The nanobody covers a surface of helices, strands and loops, part hydrophobic and part charged, on an IclR family transcriptional regulator from Alphaproteobacteria. Structures and outcomes here are all computed, so every verdict on binding is a prediction from a modelled interface.

Target sequence: MNGPARILAVLQLFETGGPVLTVDSIARGLKLSTSTAYRSVRALVKAGFLDPVAGAGYTLGPAFIRYDRLLRQSDRLSLIADPVMRDLLAVVGERGTIVLCRRFRECVMCVHEVRGREPFAETTYERGVAMPMFVGASSKAVLAFLPDRLLKAAYLANEAEIRATGPGTWEAFKAQMREIRRVGYAITDSEVAQGRIGLAAPIFRNGQAIAGISLVVTSSVLGRTRIEAFVPDLRRSAELITQRISRDSITTPR

Starting nanobody: DVQLVESGGGLVQAGGSLGLSCAASGTSGFILKHGWYRQAPGKQREMVATSYLFGPKLYADSAKGRFTISRDNAKNTVYLQMNSLKPEDTAVYYCNYRSSDDDDEIENYWGQGTQVTVSS

Predicted starting complex, target first:
Amino acid sequence: MNGPARILAVLQLFETGGPVLTVDSIARGLKLSTSTAYRSVRALVKAGFLDPVAGAGYTLGPAFIRYDRLLRQSDRLSLIADPVMRDLLAVVGERGTIVLCRRFRECVMCVHEVRGREPFAETTYERGVAMPMFVGASSKAVLAFLPDRLLKAAYLANEAEIRATGPGTWEAFKAQMREIRRVGYAITDSEVAQGRIGLAAPIFRNGQAIAGISLVVTSSVLGRTRIEAFVPDLRRSAELITQRISRDSITTPR
Amino acid sequence: DVQLVESGGGLVQAGGSLGLSCAASGTSGFILKHGWYRQAPGKQREMVATSYLFGPKLYADSAKGRFTISRDNAKNTVYLQMNSLKPEDTAVYYCNYRSSDDDDEIENYWGQGTQVTVSS
């Protein structure tokens, strides 16, 4: 494992190993000498990505806070979407959470949320939370608009997972995606968390689905039939965001 | 290269518990997901529990509330804690890592499997 990969692998250990790791636990986890692990930790501490804490441990450091601030300042999609999301939340009477999720490789990650009135605003989707492309309304709203070649590739790469959590065959999965494309939205019940209903529509840039806007509610507050009454408002919100990002010269990328 | 070795399988009575472990030797590059799968005789291999990069843990409907996937970084070992076992859980259990190497090639590593038998 080369130097750059080793540094990233140290950070990855914090995903599963808890909020505090020691050099010894890092060395064992990566099968490194203690001296090699220490050099990697020292480099990360000097750069602010790790922070020493009492008891010879290390936690994720303040550089992540600084880079999150930079990301938020340049995130034109979230800035453009925020007022549209707030208007949609008002339409649903503040009964739920509006979530904006972006495609990030093999997952869809929440990058912005607008919470309604407590206690109705509970959600498992908040900034930094990700789902596989085949789980949840936001993910499916993006996934359904991939070209069929890429859709089949995604299915084959995750076939056992898709069978275990949803459609049991490629044909059933493909049919589900075709239906989402036809109606322009995805609706799910208890896929992410028990008793949560998600309603999502895709947002496009340059003809590609790059994100999803979602309404997430507890089923006891708004049942499946009642949430579907908001499909026109959700789709209109997604279309408005799509139109506004196409006009934003700052987000005109390569 | 990475080698994965499952252990902890065996015979257990219905309602009992069993802990599986998957020890990884070597380094696997950048880990994209890891998980547990099972295969009963004459059946397809099915997912039991997985954890994706940046994602939550996923569980098959048959495992939700009963099984827990976890990792011990100090031992470079992935675990599956199985509680409230049923005869339907009888299968060979496999662990899997999916990773990206230095050349951005996707690698899948599978163990040889450990037998779990649940008697009624």

Numbering is sequential along each chain, not by an antibody scheme. Substitutions are always in the nanobody, and the parent is the best design so far.

## Position 56

What does P to M at position 56 do, where the CDR2 proline rests against target M131?

Predicted affinity increases greatly, and this mutant becomes the parent. Methionine reaches target C107, A130, M131 and P132, so its longer, flexible side chain probably buries more of this hydrophobic patch.

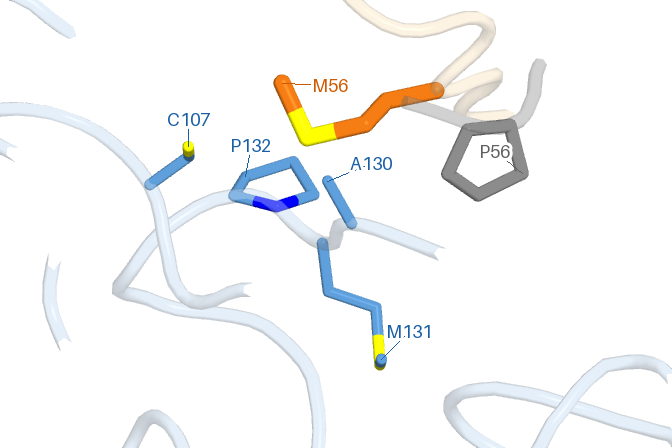
P to M at position 56 beside target C107, A130, M131 and P132, with old side chains gray, new ones orange and target residues blue. Throughout, dashed lines are the polar contacts of just the one model drawn; some don't hold up in repeat predictions, and the text doesn't count them.

## Positions 53 and 56

CDR2's L53 grazes target Q12, while M56 covers the patch around target M131. What follows from L to F at position 53 and M to F at position 56?

The pair brings a predicted gain and is carried forward. F53 only brushes target Q12 and E15, while F56 keeps M131 and P132 and shifts toward V135 and V192. A ring plausibly suits these nonpolar neighbours, though neither substitution is isolated.

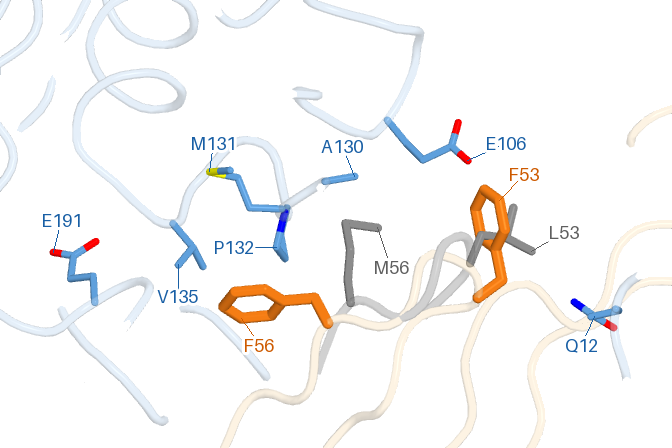
L to F at position 53 and M to F at position 56, with target Q12, M131, P132 and V135.

## Positions 54 and 59

How does CDR2 take F to L at position 54 with Y to N at position 59? F54 lies against target C107, A130, M131 and P132; Y59 skims target T165.

The modelled interaction gets much weaker. L54 packs only against target A130, adding a backbone hydrogen bond to E15, and N59 stays peripheral. Reduced hydrophobic cover may contribute.

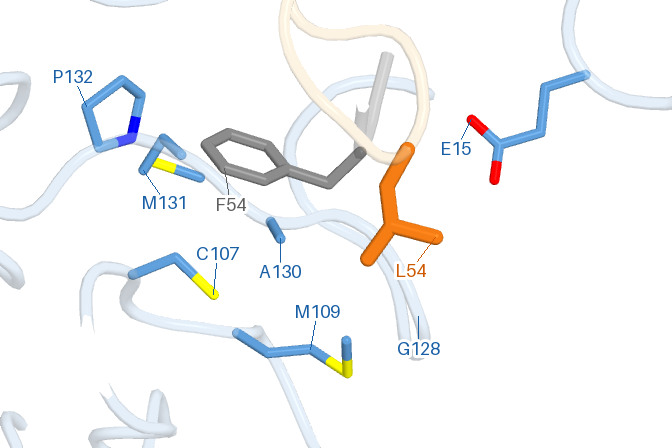
F to L at position 54, with target E15, C107, A130, M131 and P132.

## Positions 52, 54 and 100

Nanobody Y52 touches target P132 and hydrogen-bonds to N158, F54 covers the hydrophobic patch, and CDR3's S100 has no lasting partner. What about Y to W at position 52, F to G at position 54 and S to I at position 100?

The combination is predicted to be tolerated, with no real change, so the parent stays. W52 spreads over target P132, F134 and E161, I100 meets R105, and G54 makes just a backbone hydrogen bond to E15. The added packing may offset the missing ring.

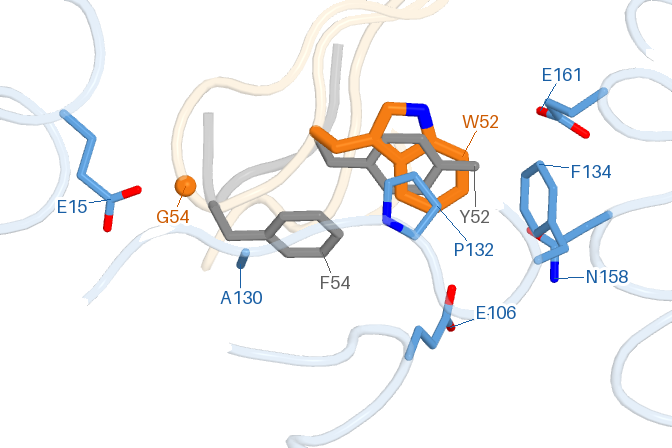
Y to W at position 52 and F to G at position 54, with target E15, P132, F134 and E161.

## Positions 52, 54 and 98

Suppose Y to H at position 52 and F to V at position 54 accompany R to D at position 98. The two rings share target P132, and CDR3's R98 hydrogen-bonds to the target's A157 backbone. What results?

A large predicted loss follows. H52 and D98 find no steady partners, and V54 retains only target A130. Packing shrinks without compensation, and aspartate may be unwelcome near acidic target E161.

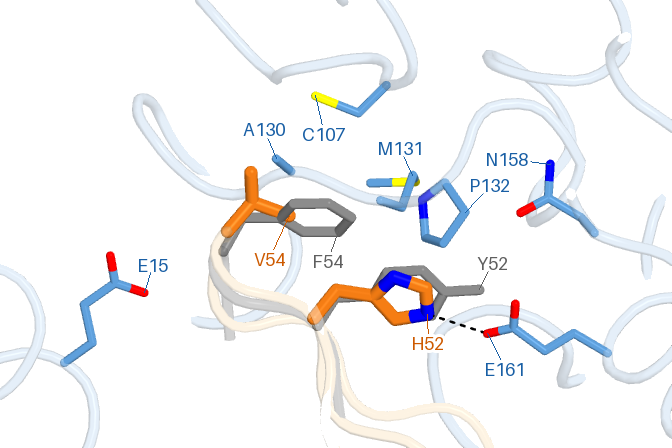
Y to H at position 52 and F to V at position 54, with target A130, P132, N158 and E161.

## Positions 33, 52 and 100

CDR1's K33 forms a salt bridge with target E161 and hydrogen bonds to A157 and N158; Y52 contacts target P132 and N158, and S100 is free. How does K to L at position 33 fare with Y to W at position 52 and S to I at position 100?

This mutant is predicted to be advantageous and becomes the parent. W52 sits on target P132 and F134, while L33 and I100 make only glancing contact. Nanobody R98 takes over the salt bridge to target E161, and L32 now meets target E106. Wider aromatic packing with charge pairing preserved could explain the shared gain.

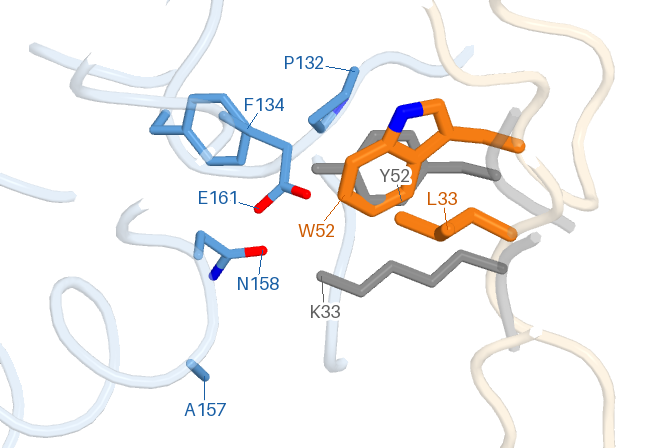
Y to W at position 52 and K to L at position 33, with target P132, F134, N158 and E161.

## Positions 30, 31 and 58

What comes of F to V at position 30, I to Y at position 31 and L to K at position 58? Both CDR1 residues contact target Q12, and CDR2's L58 rests on target F134, E161 and T165.

Together they are predicted to destabilize the complex severely. The model cannot place this mutant reliably, so contacts offer no explanation.

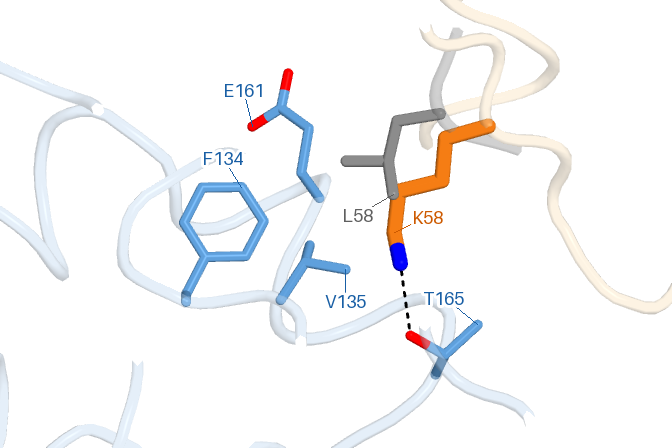
L to K at position 58, with target F134, V135, E161 and T165.

## Positions 50, 54 and 98

Nanobody T50 skims target E161, R98 pairs with it, and F54 covers the hydrophobic patch. What is the effect of T to S at position 50, F to K at position 54 and R to K at position 98?

Predicted affinity decreases sharply. K98 keeps the salt bridge, but S50 loses touch, K54 merely grazes target E15 and G128, and CDR1 loses target Q12. A charged side chain probably suits the nonpolar patch poorly.

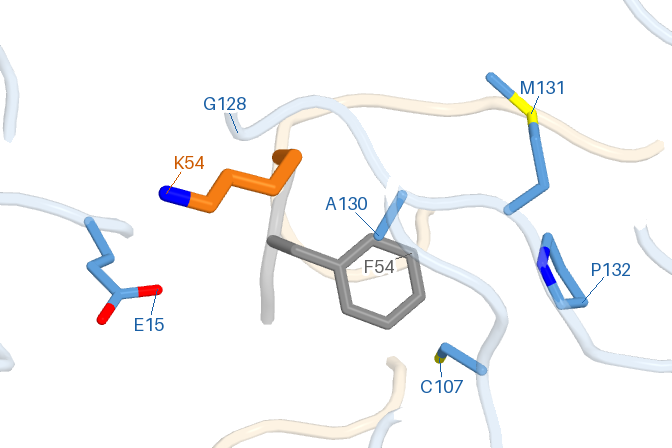
F to K at position 54, with target E15, C107, G128, A130, M131 and P132.

## Positions 32, 53 and 56

What happens with L to F at position 32, F to Y at position 53 and F to R at position 56? L32 leans on target E106, F53 brushes target Q12, E15 and T16, and F56 covers target M131, P132, V135 and V192.

The set is predicted to be very damaging. No trustworthy arrangement emerges, so blaming arginine's charge among hydrophobic neighbours is only a guess.

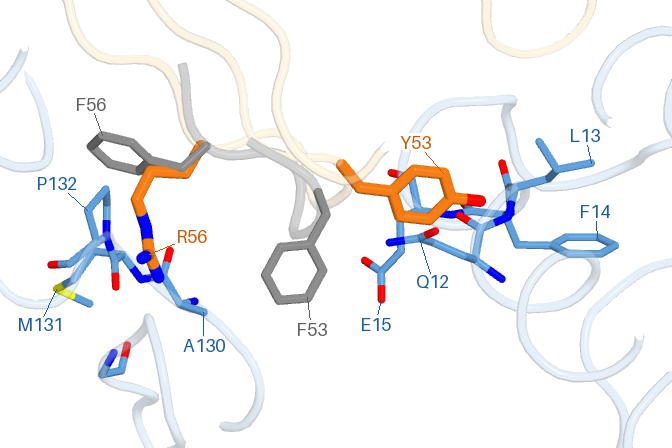
F to R at position 56 and F to Y at position 53, laid onto the parent's pose near target Q12, E15, M131 and P132.

## Positions 32 and 58

With L32 against target E106 and L58 against target F134, E161 and T165, what do L to T at position 32 and L to F at position 58 bring?

The predicted loss is large. T32 scarcely reaches target E106, while F58 keeps leucine's partners and adds V135. Either thinner CDR1 packing or an ill-fitting ring could be responsible.

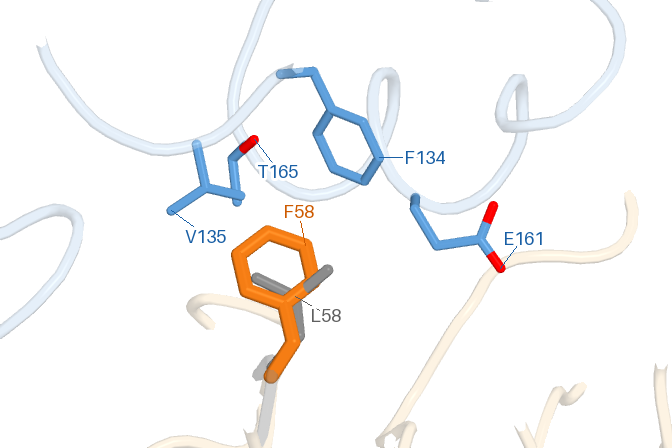
L to F at position 58, with target F134, V135, E161 and T165.

## Positions 26, 53 and 58

CDR1's G26 grazes target K31, F53 skims the target's Q12 helix, and L58 sits against target F134. How do G to D at position 26, F to H at position 53 and L to R at position 58 fare?

They weaken the modelled interaction greatly. D26 and H53 remain marginal. R58 contacts target V135 and hydrogen-bonds to T165 but leaves F134 and E161, perhaps a poor exchange for leucine's fit.

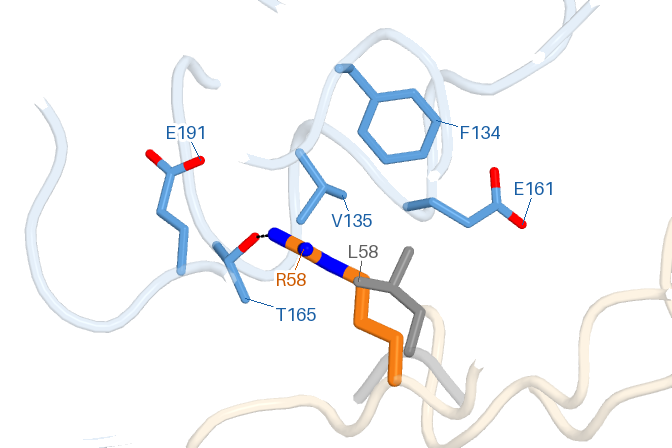
L to R at position 58, with target F134, V135, E161 and T165.

## Positions 31, 54 and 56

What of I to L at position 31, F to W at position 54 and F to L at position 56? I31 holds target Q12 through packing and a backbone hydrogen bond, and both rings cover target M131 and P132.

Predicted affinity falls steeply. L31 moves to target T16, W54 shifts to E15, M109 and A130, and L56 gives up V135 and V192. All remain hydrophobic, suggesting that shape matters too.

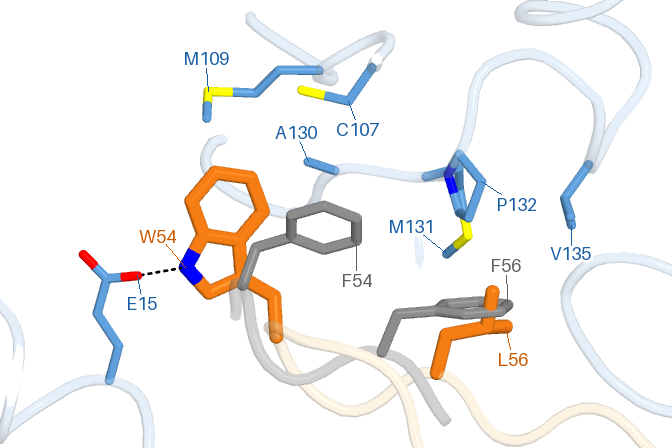
F to W at position 54 and F to L at position 56, with target E15, M109, A130, M131 and P132.

## Position 58

What does L to T at position 58 do alone, where leucine meets target F134, E161 and T165?

It is predicted to destabilize the complex strongly. T58 makes no lasting contact, probably being too short and polar to fill leucine's place.

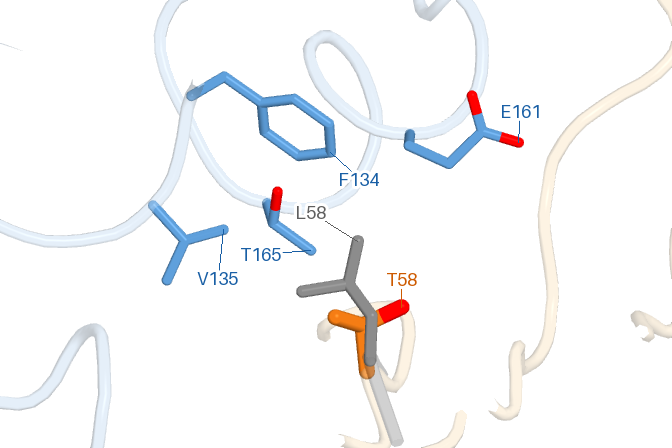
L to T at position 58, with target F134, V135, E161 and T165.

## Positions 53, 58 and 59

F53 and Y59 lightly touch the target's Q12 helix and T165 respectively, and L58 rests on target F134. What follows from F to L at position 53, L to F at position 58 and Y to M at position 59?

The modelled interaction becomes far weaker. L53 and M59 stay peripheral, and F58 again adds target V135, but nanobody F54 slips off target C107, M131 and P132. The bulkier residue 58 may displace the loop, though it is not tested alone.

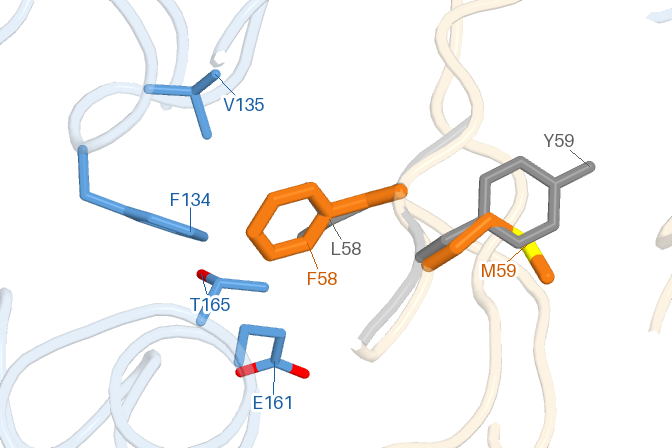
L to F at position 58 and Y to M at position 59, with target F134, V135, E161 and T165.

## What this target wants

The best design is the sixth mutant, carrying L33, W52, F53, F56 and I100. It has a confidently modelled interface and a large predicted gain over the start.

Its sequence: DVQLVESGGGLVQAGGSLGLSCAASGTSGFILLHGWYRQAPGKQREMVATSWFFGFKLYADSAKGRFTISRDNAKNTVYLQMNSLKPEDTAVYYCNYRSIDDDDEIENYWGQGTQVTVSS

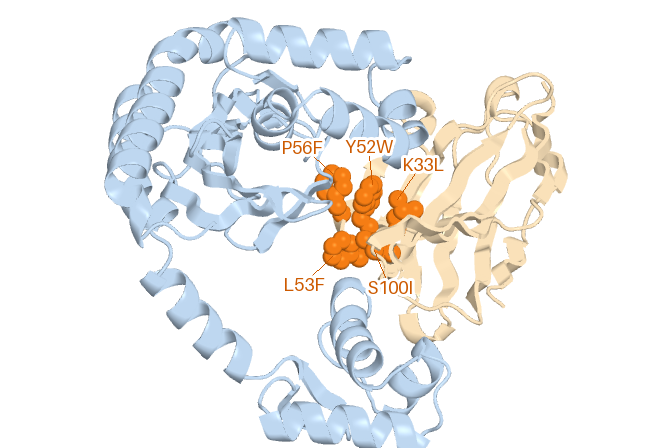
The whole final complex, with the target pale blue, the nanobody pale orange and side chains that differ from the start as orange spheres.

The predictions favor hydrophobic CDR2 side chains over the target's surface from A130 to V135: tryptophan at 52, phenylalanine at 54 and 56, and leucine at 58. The clearest evidence comes from single substitutions, where methionine beats proline at 56 and leucine beats threonine at 58.

Around this core, the favored design keeps F30 and I31 against target Q12, L32 against target E106, and a positive residue, R98, paired with target E161. Framework Y37 and M47 on the target's A160 helix, and N73 near target T16, add contacts that no substitution tests.

The predictions argue against replacing L58, putting charge at 54 or 56, or shrinking F54 without adding packing elsewhere, though most of that evidence comes from combined substitutions.